# Fitting an antibody to the helices of a monooxygenase

This site on antibiotic biosynthesis monooxygenase mixes hydrophobic side chains with acids and bases across helices and adjoining loops. A binder must cover nonpolar surface while compensating polar groups for the water they lose. Here the binder is an antibody Fv, and each step compares a variant with the current lead, the best design so far. All structures and binding effects are computed estimates that await experimental testing.

Target: MAYVVQAVWTARDGEESAVADIVRIITPLSRQEPGNLGYQAHVSTDDPRRFMIYEQYVDAAAFEAHRASAHFQKYVVGDCLARLASREVVAYEPLDP

Starting design: VH: QVQLVQSGAEVKKPGASVKVSCKASGYTFTRYFMNWMRQAPGQGLEWMGWIFPLTGKATYADKFQGRVTFTLDTSISTAYMELSRLRSDDTAVYYCARDDFDSTIDAEYWGQGTLVTVSS VL: DVVMTQSPLSLPVTLGQPASISCRSSQSLLLKNGNNPLHWYLQKPGQSPQLLIYLASKRFSGVPDRFSGSGSGTDFTLKISRVEAEDVGVYYCMQAKYFPPTFGQGTKLEIK

Modelled complex:
């Protein structure tokens, strides 16, 4: 059963392009993680500052490995978080197909 | 060409602080992570942390949290490492090292090192 | 933290002979694309470390082809096909998949 994460990041005013660039860097890196099943970023049609990332992992431990990865610590913690006005991260389990 | 030039050797007493500089040239300083490492005499390499010059956001290894501070002067493309409350076991050569842009290569280019000697 | 274990720690080698250095990671460094973020550095006497091999097997620019890296997952090897006097120094592996980046203890290569 997949471990699903929805991350909603809202960029500070004027930081939209930088956040988008960071997301484009971390997307392929996150997809290379052995426990990642999917990583897809989206930008809101209503608010260009608001991004949604749909993430899937084999289990919760794989999500913790994502957070412990060098690329997460470098690009998310070391750069992106300072550019966000808000950040919401919620975990889910799939309801059967 | 990428070049990292560090400040000269320092001799300090226990309890003092030291500030080592690392001047970068040959690339866009603000776009690359800068690491700090150290190496005690006859010992291996130890990662101290990194800083991203564009944001000034520093991340420290747990061992050094609370005693080390990384700072920058982007106008002269220089990174600084300050280690406080020095002990004799802080005697080491301190290195700066730059990562490549997309993290394919970590600690790609190194400064020449700065010997800090802490003695009573 | 990911522990990187090198062996041997001391490696006396006859000039012109091959040398082999092992590096083992406490966790797998393998990525889905087949790469392993594992780098090898040489620190010659009195010098700062210099990069030799990145991503386990790729030679950095200017590194002689007598140096080669191999391995995947948890076990990695650096090989020197014919040791030259300029190869003397301490060799380090470093992993960069997990935060924080961590080094092996080093392998001191000497001409006997």
């Amino acid at each position: 059963m997949a471990y699903v994460v929805q991350a909603v990041w809202t960029a500070r005013d004027g930081e939209e392009s930088a956040v988008a660039d960071i997301v484009r860097i971390i997307t392929p890196l996150s997809r290379q993680e052995p426990g990642n099943l999917g990583y897809q970023a989206h930008v809101s049609t209503d608010d260009p500052r608001r991004f949604m990332i749909y993430e899937q992992y084999v289990d919760a431990a794989a999500f913790e490995a994502h957070r412990a990865s060098a690329h997460f610590q470098k690009y998310v913690v070391g750069d992106c978080l300072a550019r966000l006005a808000s950040r919401e991260v919620v975990a889910y389990e799939p309801l059967d197909p | 060409q990428v070049q990292l030039v560090q400040s000269g050797a320092e001799v300090k007493k226990p309890g003092a602080s030291v500030k080592v500089s690392c001047k970068a040239s040959g690339y866009t300083f603000t776009r690359y992570f800068m690491n700090w490492m150290r190496q005690a005499p006859g010992q291996g390499l130890e990662w101290m942390g990194w800083i991203f010059p564009l944001t000034g956001k520093a991340t420290y290894a747990d061992k050094f949290q609370g005693r080390v501070t990384f700072t920058l002067d982007t106008s002269i493309s220089t990174a600084y490492m300050e280690l406080s409350r020095l002990r004799s076991d802080d005697t080491a050569v301190y290195y700066c090292a730059r990562d490549d842009f997309d993290s394919t290569i970590d600690a790609e280019y190194w400064g020449q090192g700065t010997l800090v000697t802490v003695s009573s | 933290d990911v522990v990187m274990t090198q062996s041997p720690l001391s490696l006396p080698v006859t000039l012109g002979q091959p040398a082999s250095i092992s590096c083992r990671s406490s966790q797998s460094l393998l990525l889905k694309n087949g790469n392993n973020p594992l780098h090898w550095y040489l620190q010659k006497p009195g010098q700062s470390p210099q990069l030799l091999i990145y991503l386990a097997s790729k030679r950095f620019s200017g590194v002689p082809d007598r140096f080669s890296g191999s391995g995947s997952g948890t076990d990695f090897t650096l090989k020197i096909s014919r040791v030259e006097a300029e190869d003397v120094g301490v060799y380090y592996c470093m992993q960069a998949k997990y935060f924080p980046p961590t080094f092996g203890q080093g392998t001191k290569l000497e001409i006997k």

The prefixes H: and L: mark the antibody's heavy and light chains, and unprefixed residues belong to the target. Numbering is sequential along each chain.

## Step 1: H:p.Leu54Asp

With H:p.Leu54Asp in CDR-H2, predicted binding is improved. The leucine only grazes the target's helical Arg83, whereas the aspartate forms a salt bridge with it. Pairing opposite charges probably explains the gain, and this variant becomes the current lead.

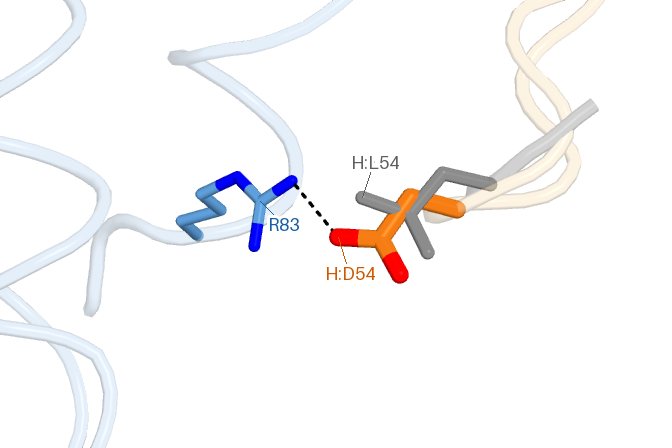
H:p.Leu54Asp beside Arg83, with the old side chain gray, the new one orange and target residues blue. Here and below, any dashes link polar atoms that lie close in one sampled model; the description keeps to bonds found in a majority of the models.

## Step 2: H:p.Phe33Asp, H:p.Asp102Trp and L:p.Phe99Val

Together, H:p.Phe33Asp, H:p.Asp102Trp and L:p.Phe99Val score far below the current lead and are dropped. Beforehand, H:Phe33 in CDR-H1 rests against Lys74, Tyr75 and Gly78, H:Asp102 skims Leu29 and Tyr75, and L:Phe99 contacts Ala68 and Gln73. The variant cannot be placed reliably on the target. Replacing the well-packed H:Phe33 ring with a charge is a plausible cause, but is not tested alone.

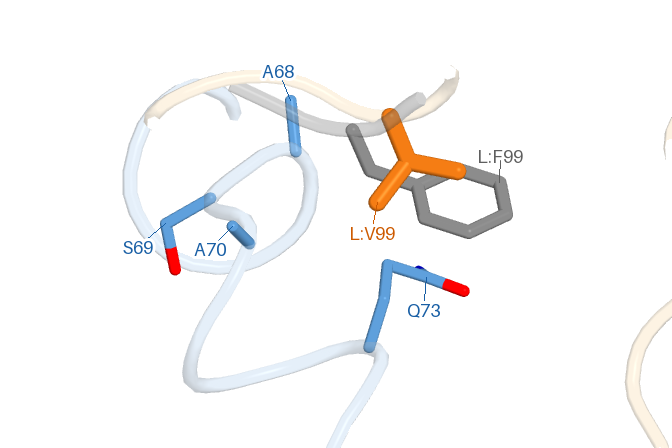
L:p.Phe99Val, overlaid on the earlier design's pose, near Ala68, Ser69, Ala70 and Gln73.

## Step 3: H:p.Phe101Tyr

In CDR-H3, H:p.Phe101Tyr leaves predicted binding essentially unchanged. Either residue hydrogen bonds to Tyr75 through its backbone. Tyrosine also leans on Ile25, apparently to little benefit, so phenylalanine stays.

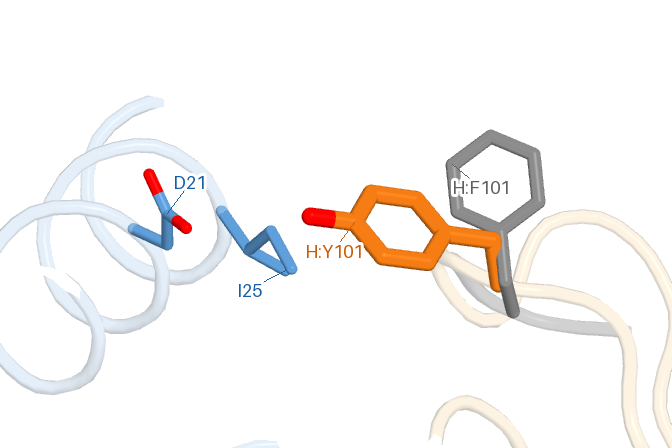
H:p.Phe101Tyr with Asp21 and Ile25.

## Step 4: L:p.Leu31Ser

The CDR-L1 change L:p.Leu31Ser is computed to be unfavorable and is not kept. Both residues merely brush Gln32, and H:Asp102 even gains a backbone hydrogen bond to Tyr75. These contacts do not explain the decline.

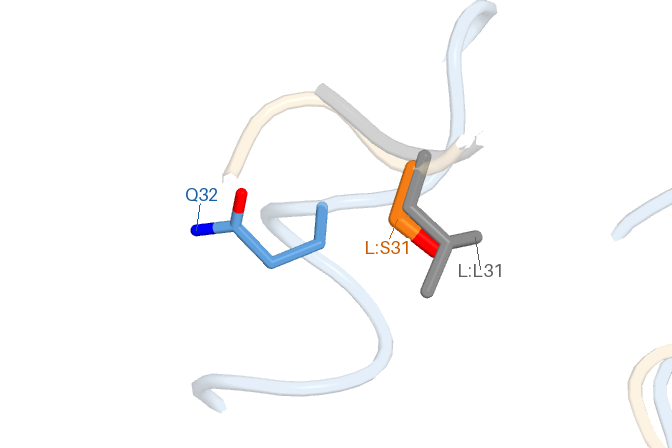
L:p.Leu31Ser beside Gln32.

## Step 5: H:p.Thr59Ala

After H:p.Thr59Ala in CDR-H2, predicted binding is reduced. A faint contact with Gly78 disappears, and the surrounding interface shifts. H:Trp50 and H:Thr55 gain contacts with Gly78, but H:Phe33 loses its packing on Tyr75, H:Asp99 its packing on Lys74, and H:Phe101 its backbone bond to Tyr75. H:Asp54 also approaches the similarly charged Asp79. The threonine, which is retained, may help position its neighbors.

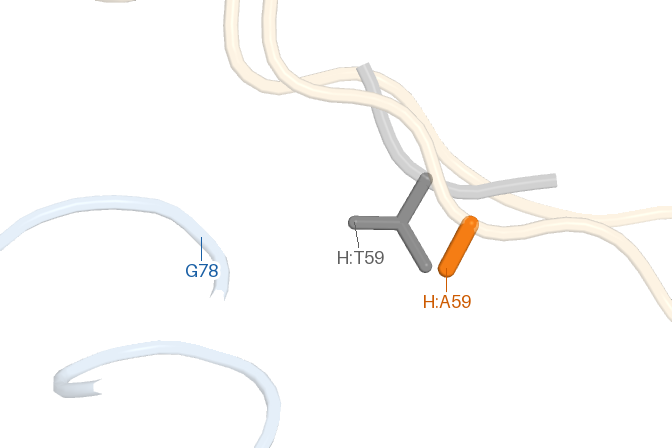
H:p.Thr59Ala near Gly78.

## Step 6: H:p.Phe33Ile, H:p.Phe52Arg and L:p.Lys32Tyr

The combination of H:p.Phe33Ile, H:p.Phe52Arg and L:p.Lys32Tyr is computed to be strongly unfavorable and is discarded. It removes rings lying against the helical stretch from Lys74 to Asp79, along with a lysine that runs beside Gln32, Glu33 and Pro34. No dependable binding orientation emerges, so the new contacts and each change's share of the loss are unknown.

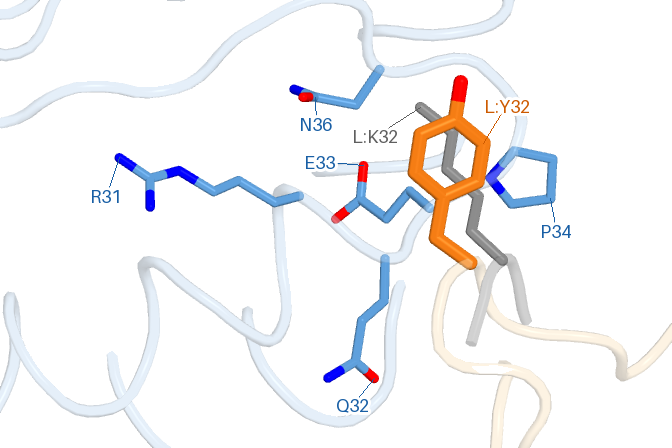
L:p.Lys32Tyr with Arg31, Gln32, Glu33, Pro34 and Asn36.

## Step 7: L:p.Lys97Tyr

L:p.Lys97Tyr, in CDR-L3, scores above the current lead and is carried forward. The backbone-to-backbone hydrogen bond with Ala70 persists, while the new ring settles against His71. Elsewhere, H:Thr55 gains contact with Asp79. A bulky, uncharged side chain seems to suit this position better than lysine, whose charge is costly to shield from water.

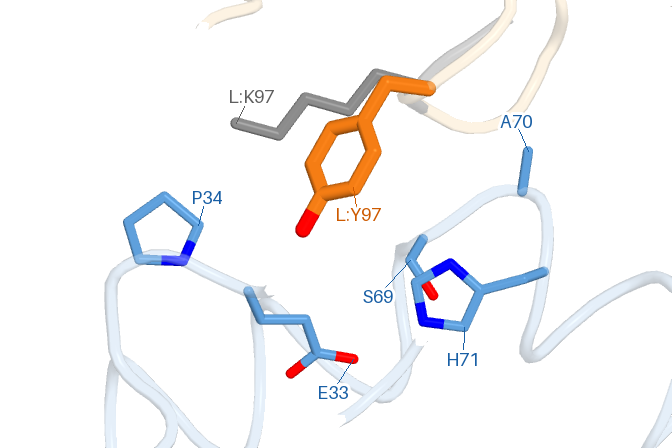
L:p.Lys97Tyr among Glu33, Pro34, Ser69, Ala70 and His71.

## Step 8: H:p.Asp54Arg

Reversing the charge with H:p.Asp54Arg sharply reduces predicted binding. Arginine finds a salt bridge with Asp79, but gives up the one with Arg83 and puts a positive charge beside it. Some packing on Lys74, Tyr75 and Ala82 is also lost. Repulsion and the disturbed fit probably outweigh the new pairing, and aspartate remains.

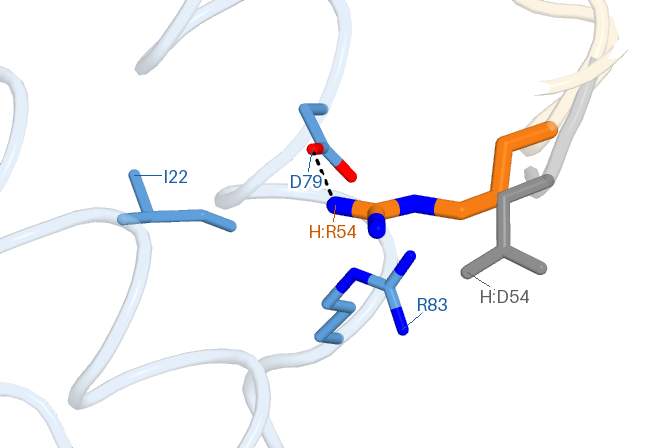
H:p.Asp54Arg with Ile22, Asp79 and Arg83.

## Step 9: H:p.Phe52Arg, H:p.Ser103Asp and L:p.Lys32Thr

A variant carrying H:p.Phe52Arg, H:p.Ser103Asp and L:p.Lys32Thr scores far below the current lead and is set aside. H:Arg52 pairs with Asp79 and H:Asp103 with Lys74, yet the bridge from H:Asp54 to Arg83 breaks. L:Thr32 no longer covers Glu33 and Pro34, and H:Phe33 loses its packing against Gly78. New salt bridges apparently fail to repay these losses, though no single change can be blamed.

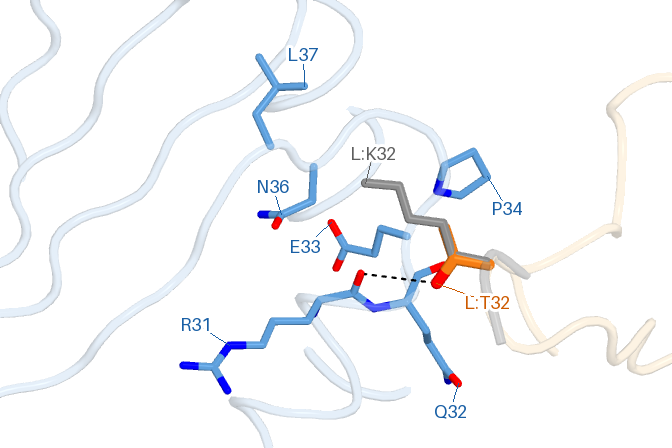
L:p.Lys32Thr near Arg31, Gln32, Glu33 and Pro34.

## Step 10: H:p.Phe101Tyr

Tried again, now alongside L:Tyr97, H:p.Phe101Tyr scores about level with the current lead. Both rings contact Ile25, and the backbone bond to Tyr75 holds. The hydroxyl finds no partner and the change is not adopted.

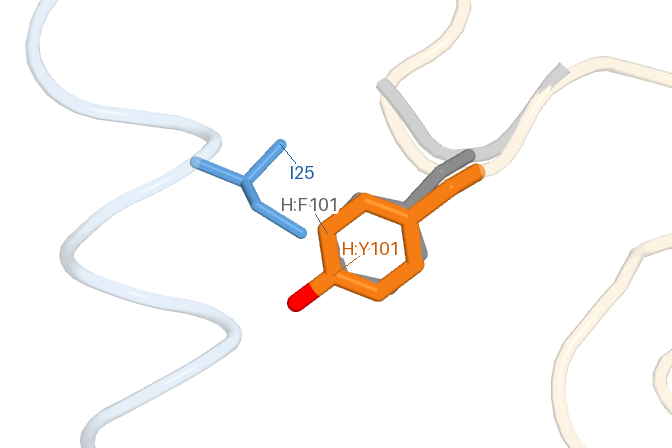
H:p.Phe101Tyr beside Ile25.

## Step 11: L:p.Tyr97Thr

With L:p.Tyr97Thr, predicted binding is greatly reduced, so tyrosine stays. The backbone bond to Ala70 survives, but packing against His71 disappears, as does that of L:Leu31 against Gln32. The small, polar threonine probably fills this space poorly.

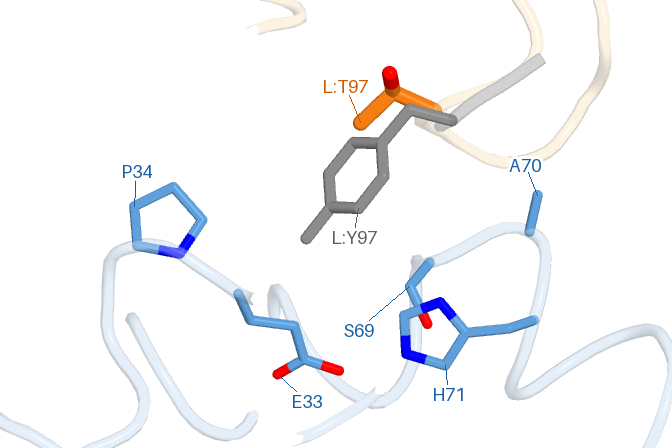
L:p.Tyr97Thr with Pro34, Ala70 and His71.

## Step 12: H:p.Thr104Asp

H:p.Thr104Asp in CDR-H3 is computed to be roughly neutral and is not kept. Neither residue makes lasting contact with the target. Hydrogen bonds from its loop neighbors to Lys74 and Tyr75 are lost, while H:Ser103 gains packing on Leu29 and H:Lys57 on Val77. These shifts may offset one another.

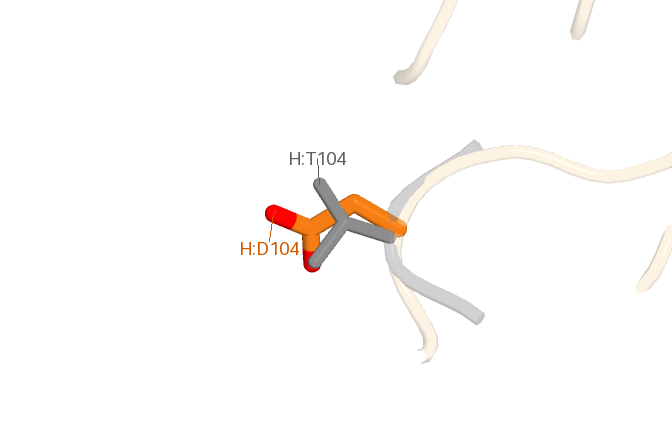
H:p.Thr104Asp, with no target residue near enough to draw.

## Step 13: L:p.Phe99Val

On its own, L:p.Phe99Val in CDR-L3 leaves predicted binding about the same. Valine preserves the backbone bond to Ala68 and the packing on Gln73, and also touches Ala70. Phenylalanine stays, but its ring appears dispensable, suggesting that the loss in step 2 involves the heavy-chain changes.

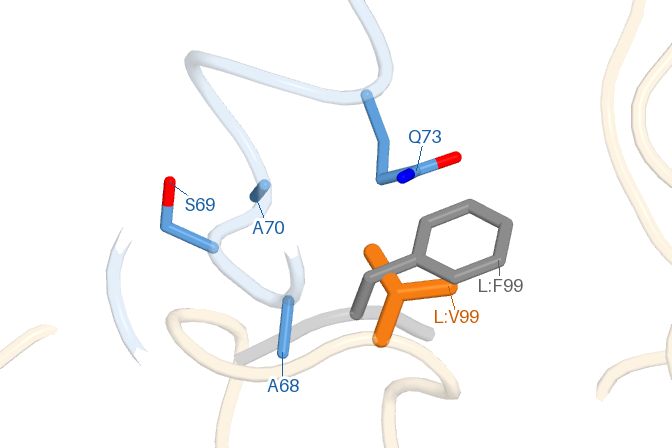
L:p.Phe99Val with Ala68, Ser69, Ala70 and Gln73.

## Step 14: L:p.Lys32Thr

Alone, the CDR-L1 change L:p.Lys32Thr scores below the current lead and is rejected. Threonine keeps hold of Gln32 and adds hydrogen bonds to the backbones of Arg31 and Gln32. However, it lacks lysine's packing along Glu33 and Pro34 and its bond to the Asn36 backbone. Reach across this target loop seems to matter more than extra bonds nearby.

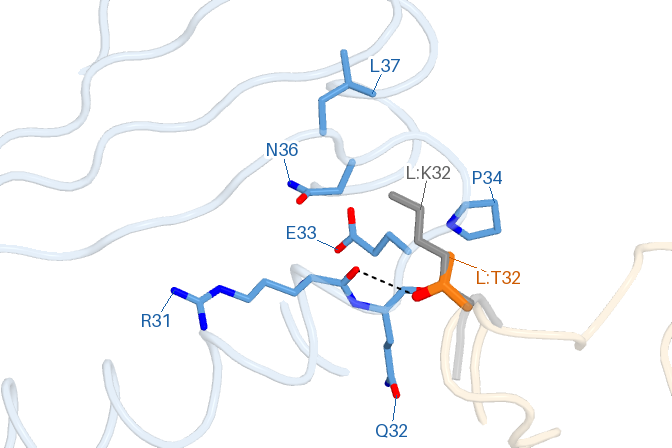
L:p.Lys32Thr with Arg31, Gln32, Glu33, Pro34, Asn36 and Leu37.

## Step 15: H:p.Phe101Tyr, H:p.Asp102Gly and L:p.Tyr97Met

Combining H:p.Phe101Tyr, H:p.Asp102Gly and L:p.Tyr97Met is computed to be favorable, and all three enter the current lead. H:Tyr101 now lies against Ile25 and Tyr75 and hydrogen bonds to Asp79. H:Gly102 bonds to Tyr75 through its backbone, while H:Ser103 loses its hydrogen bonds to Lys74 and Tyr75. L:Met97 keeps the Ala70 bond and trades packing on His71 for Pro34.

Because H:p.Phe101Tyr is neutral alone, any benefit from it likely depends on context. Glycine removes a charge near the hydrophobic Ile25 and Leu29 and may let the loop resettle, but its contribution is not isolated.

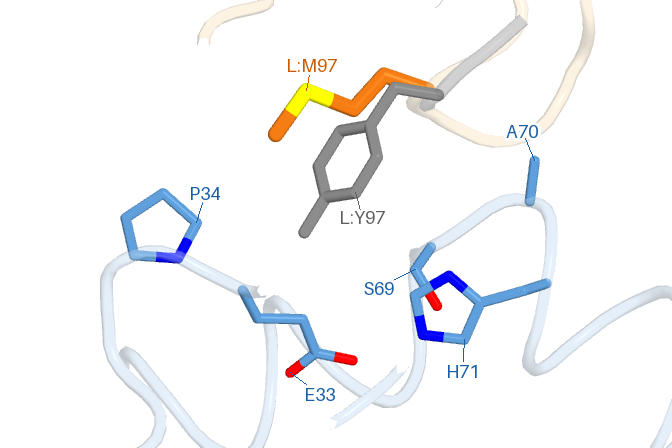
L:p.Tyr97Met among Glu33, Pro34, Ser69, Ala70 and His71.

## Step 16: H:p.Tyr101Ser, H:p.Thr104Ile and L:p.Tyr98Asp

With H:p.Tyr101Ser, H:p.Thr104Ile and L:p.Tyr98Asp, predicted binding is reduced, and the current lead stands. Serine loses the tyrosine's contacts with Ile25, Tyr75 and Asp79. H:Ile104 gives up a glancing touch on Leu29, and L:Asp98 one on Ala65. The missing H:Tyr101 ring is the most visible loss, although the other changes may contribute.

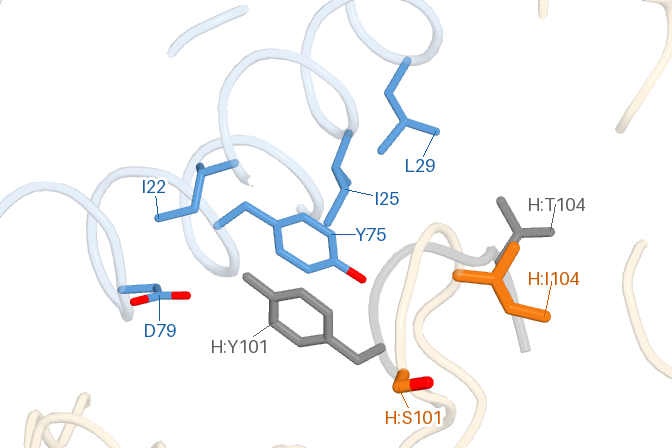
H:p.Tyr101Ser and H:p.Thr104Ile with Ile22, Ile25, Leu29, Tyr75 and Asp79.

## Step 17: L:p.Met97Leu

L:p.Met97Leu scores on a par with the current lead, which keeps methionine. Leucine maintains the Ala70 backbone bond without packing on Pro34. Nonpolar bulk may count for more here than any particular packing partner.

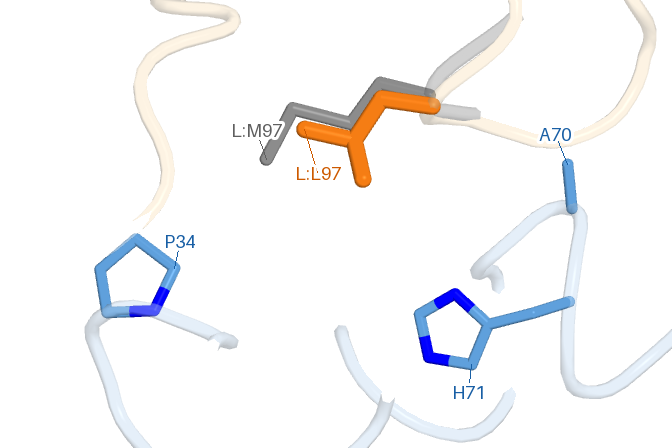
L:p.Met97Leu near Pro34, Ala70 and His71.

## Step 18: L:p.Leu30Gly

After L:p.Leu30Gly in CDR-L1, predicted binding is effectively unchanged, and leucine is retained. Either residue has only marginal contact with Pro34. L:Met97 loses its packing on that proline, again at no evident cost.

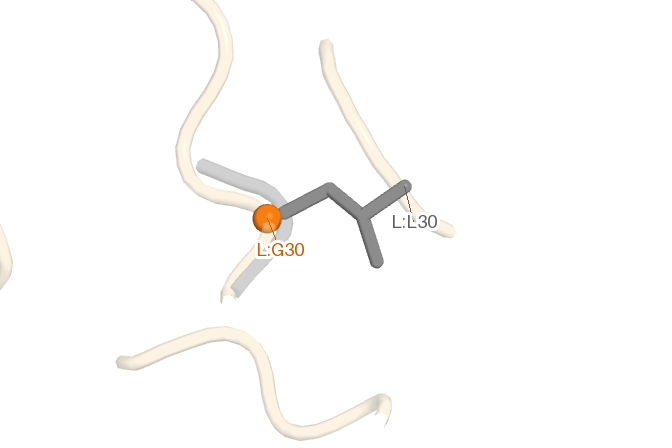
L:p.Leu30Gly, with no target residue within drawing range.

## The resulting design

The best design overall comes from step 15 and scores far above the start, with a confidently predicted interface. It carries H:p.Leu54Asp, H:p.Phe101Tyr, H:p.Asp102Gly and L:p.Lys97Met.

Final design: VH: QVQLVQSGAEVKKPGASVKVSCKASGYTFTRYFMNWMRQAPGQGLEWMGWIFPDTGKATYADKFQGRVTFTLDTSISTAYMELSRLRSDDTAVYYCARDDYGSTIDAEYWGQGTLVTVSS VL: DVVMTQSPLSLPVTLGQPASISCRSSQSLLLKNGNNPLHWYLQKPGQSPQLLIYLASKRFSGVPDRFSGSGSGTDFTLKISRVEAEDVGVYYCMQAMYFPPTFGQGTKLEIK

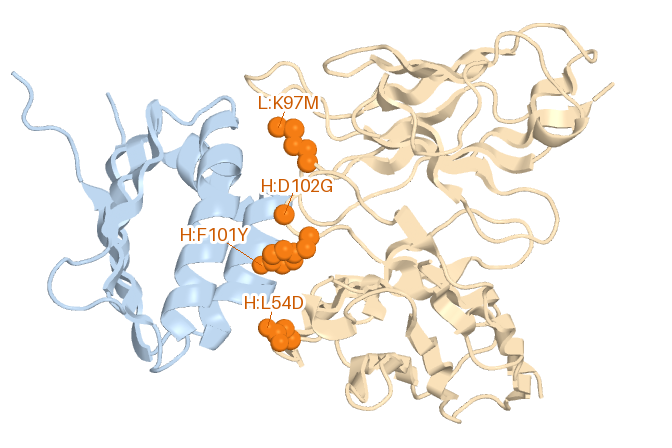
The final complex, with the target pale blue, the binder pale orange and side chains that differ from the start as orange spheres.

## What this target wants from a binder

On the helical surface, the predictions favor an acid, H:Asp54, facing Arg83. The aromatic H:Phe33, H:Trp50 and H:Phe52 cover the stretch from Gln73 to Asp79, while H:Asp99 and H:Asp106 form salt bridges with Lys74, though none of these is varied alone. H:Tyr101 joins ring packing with a hydrogen bond to Asp79, and is favored in combination with H:Gly102 and L:Met97.

In the light chain, the predictions favor the long L:Lys32 across the Pro34 loop and a sizeable, uncharged residue at L:97, such as tyrosine, methionine or leucine. Backbone bonds tie CDR-L3 to Ala68 and Ala70, and L:99 accepts phenylalanine or valine.

The models disfavor a positive charge beside Arg83, threonine at L:97 or L:32, and combinations that strip the heavy chain's aromatic packing, even when new salt bridges form. They also favor keeping L:Leu31 and H:Thr59, a reminder that a residue with little direct contact is not always free to shrink.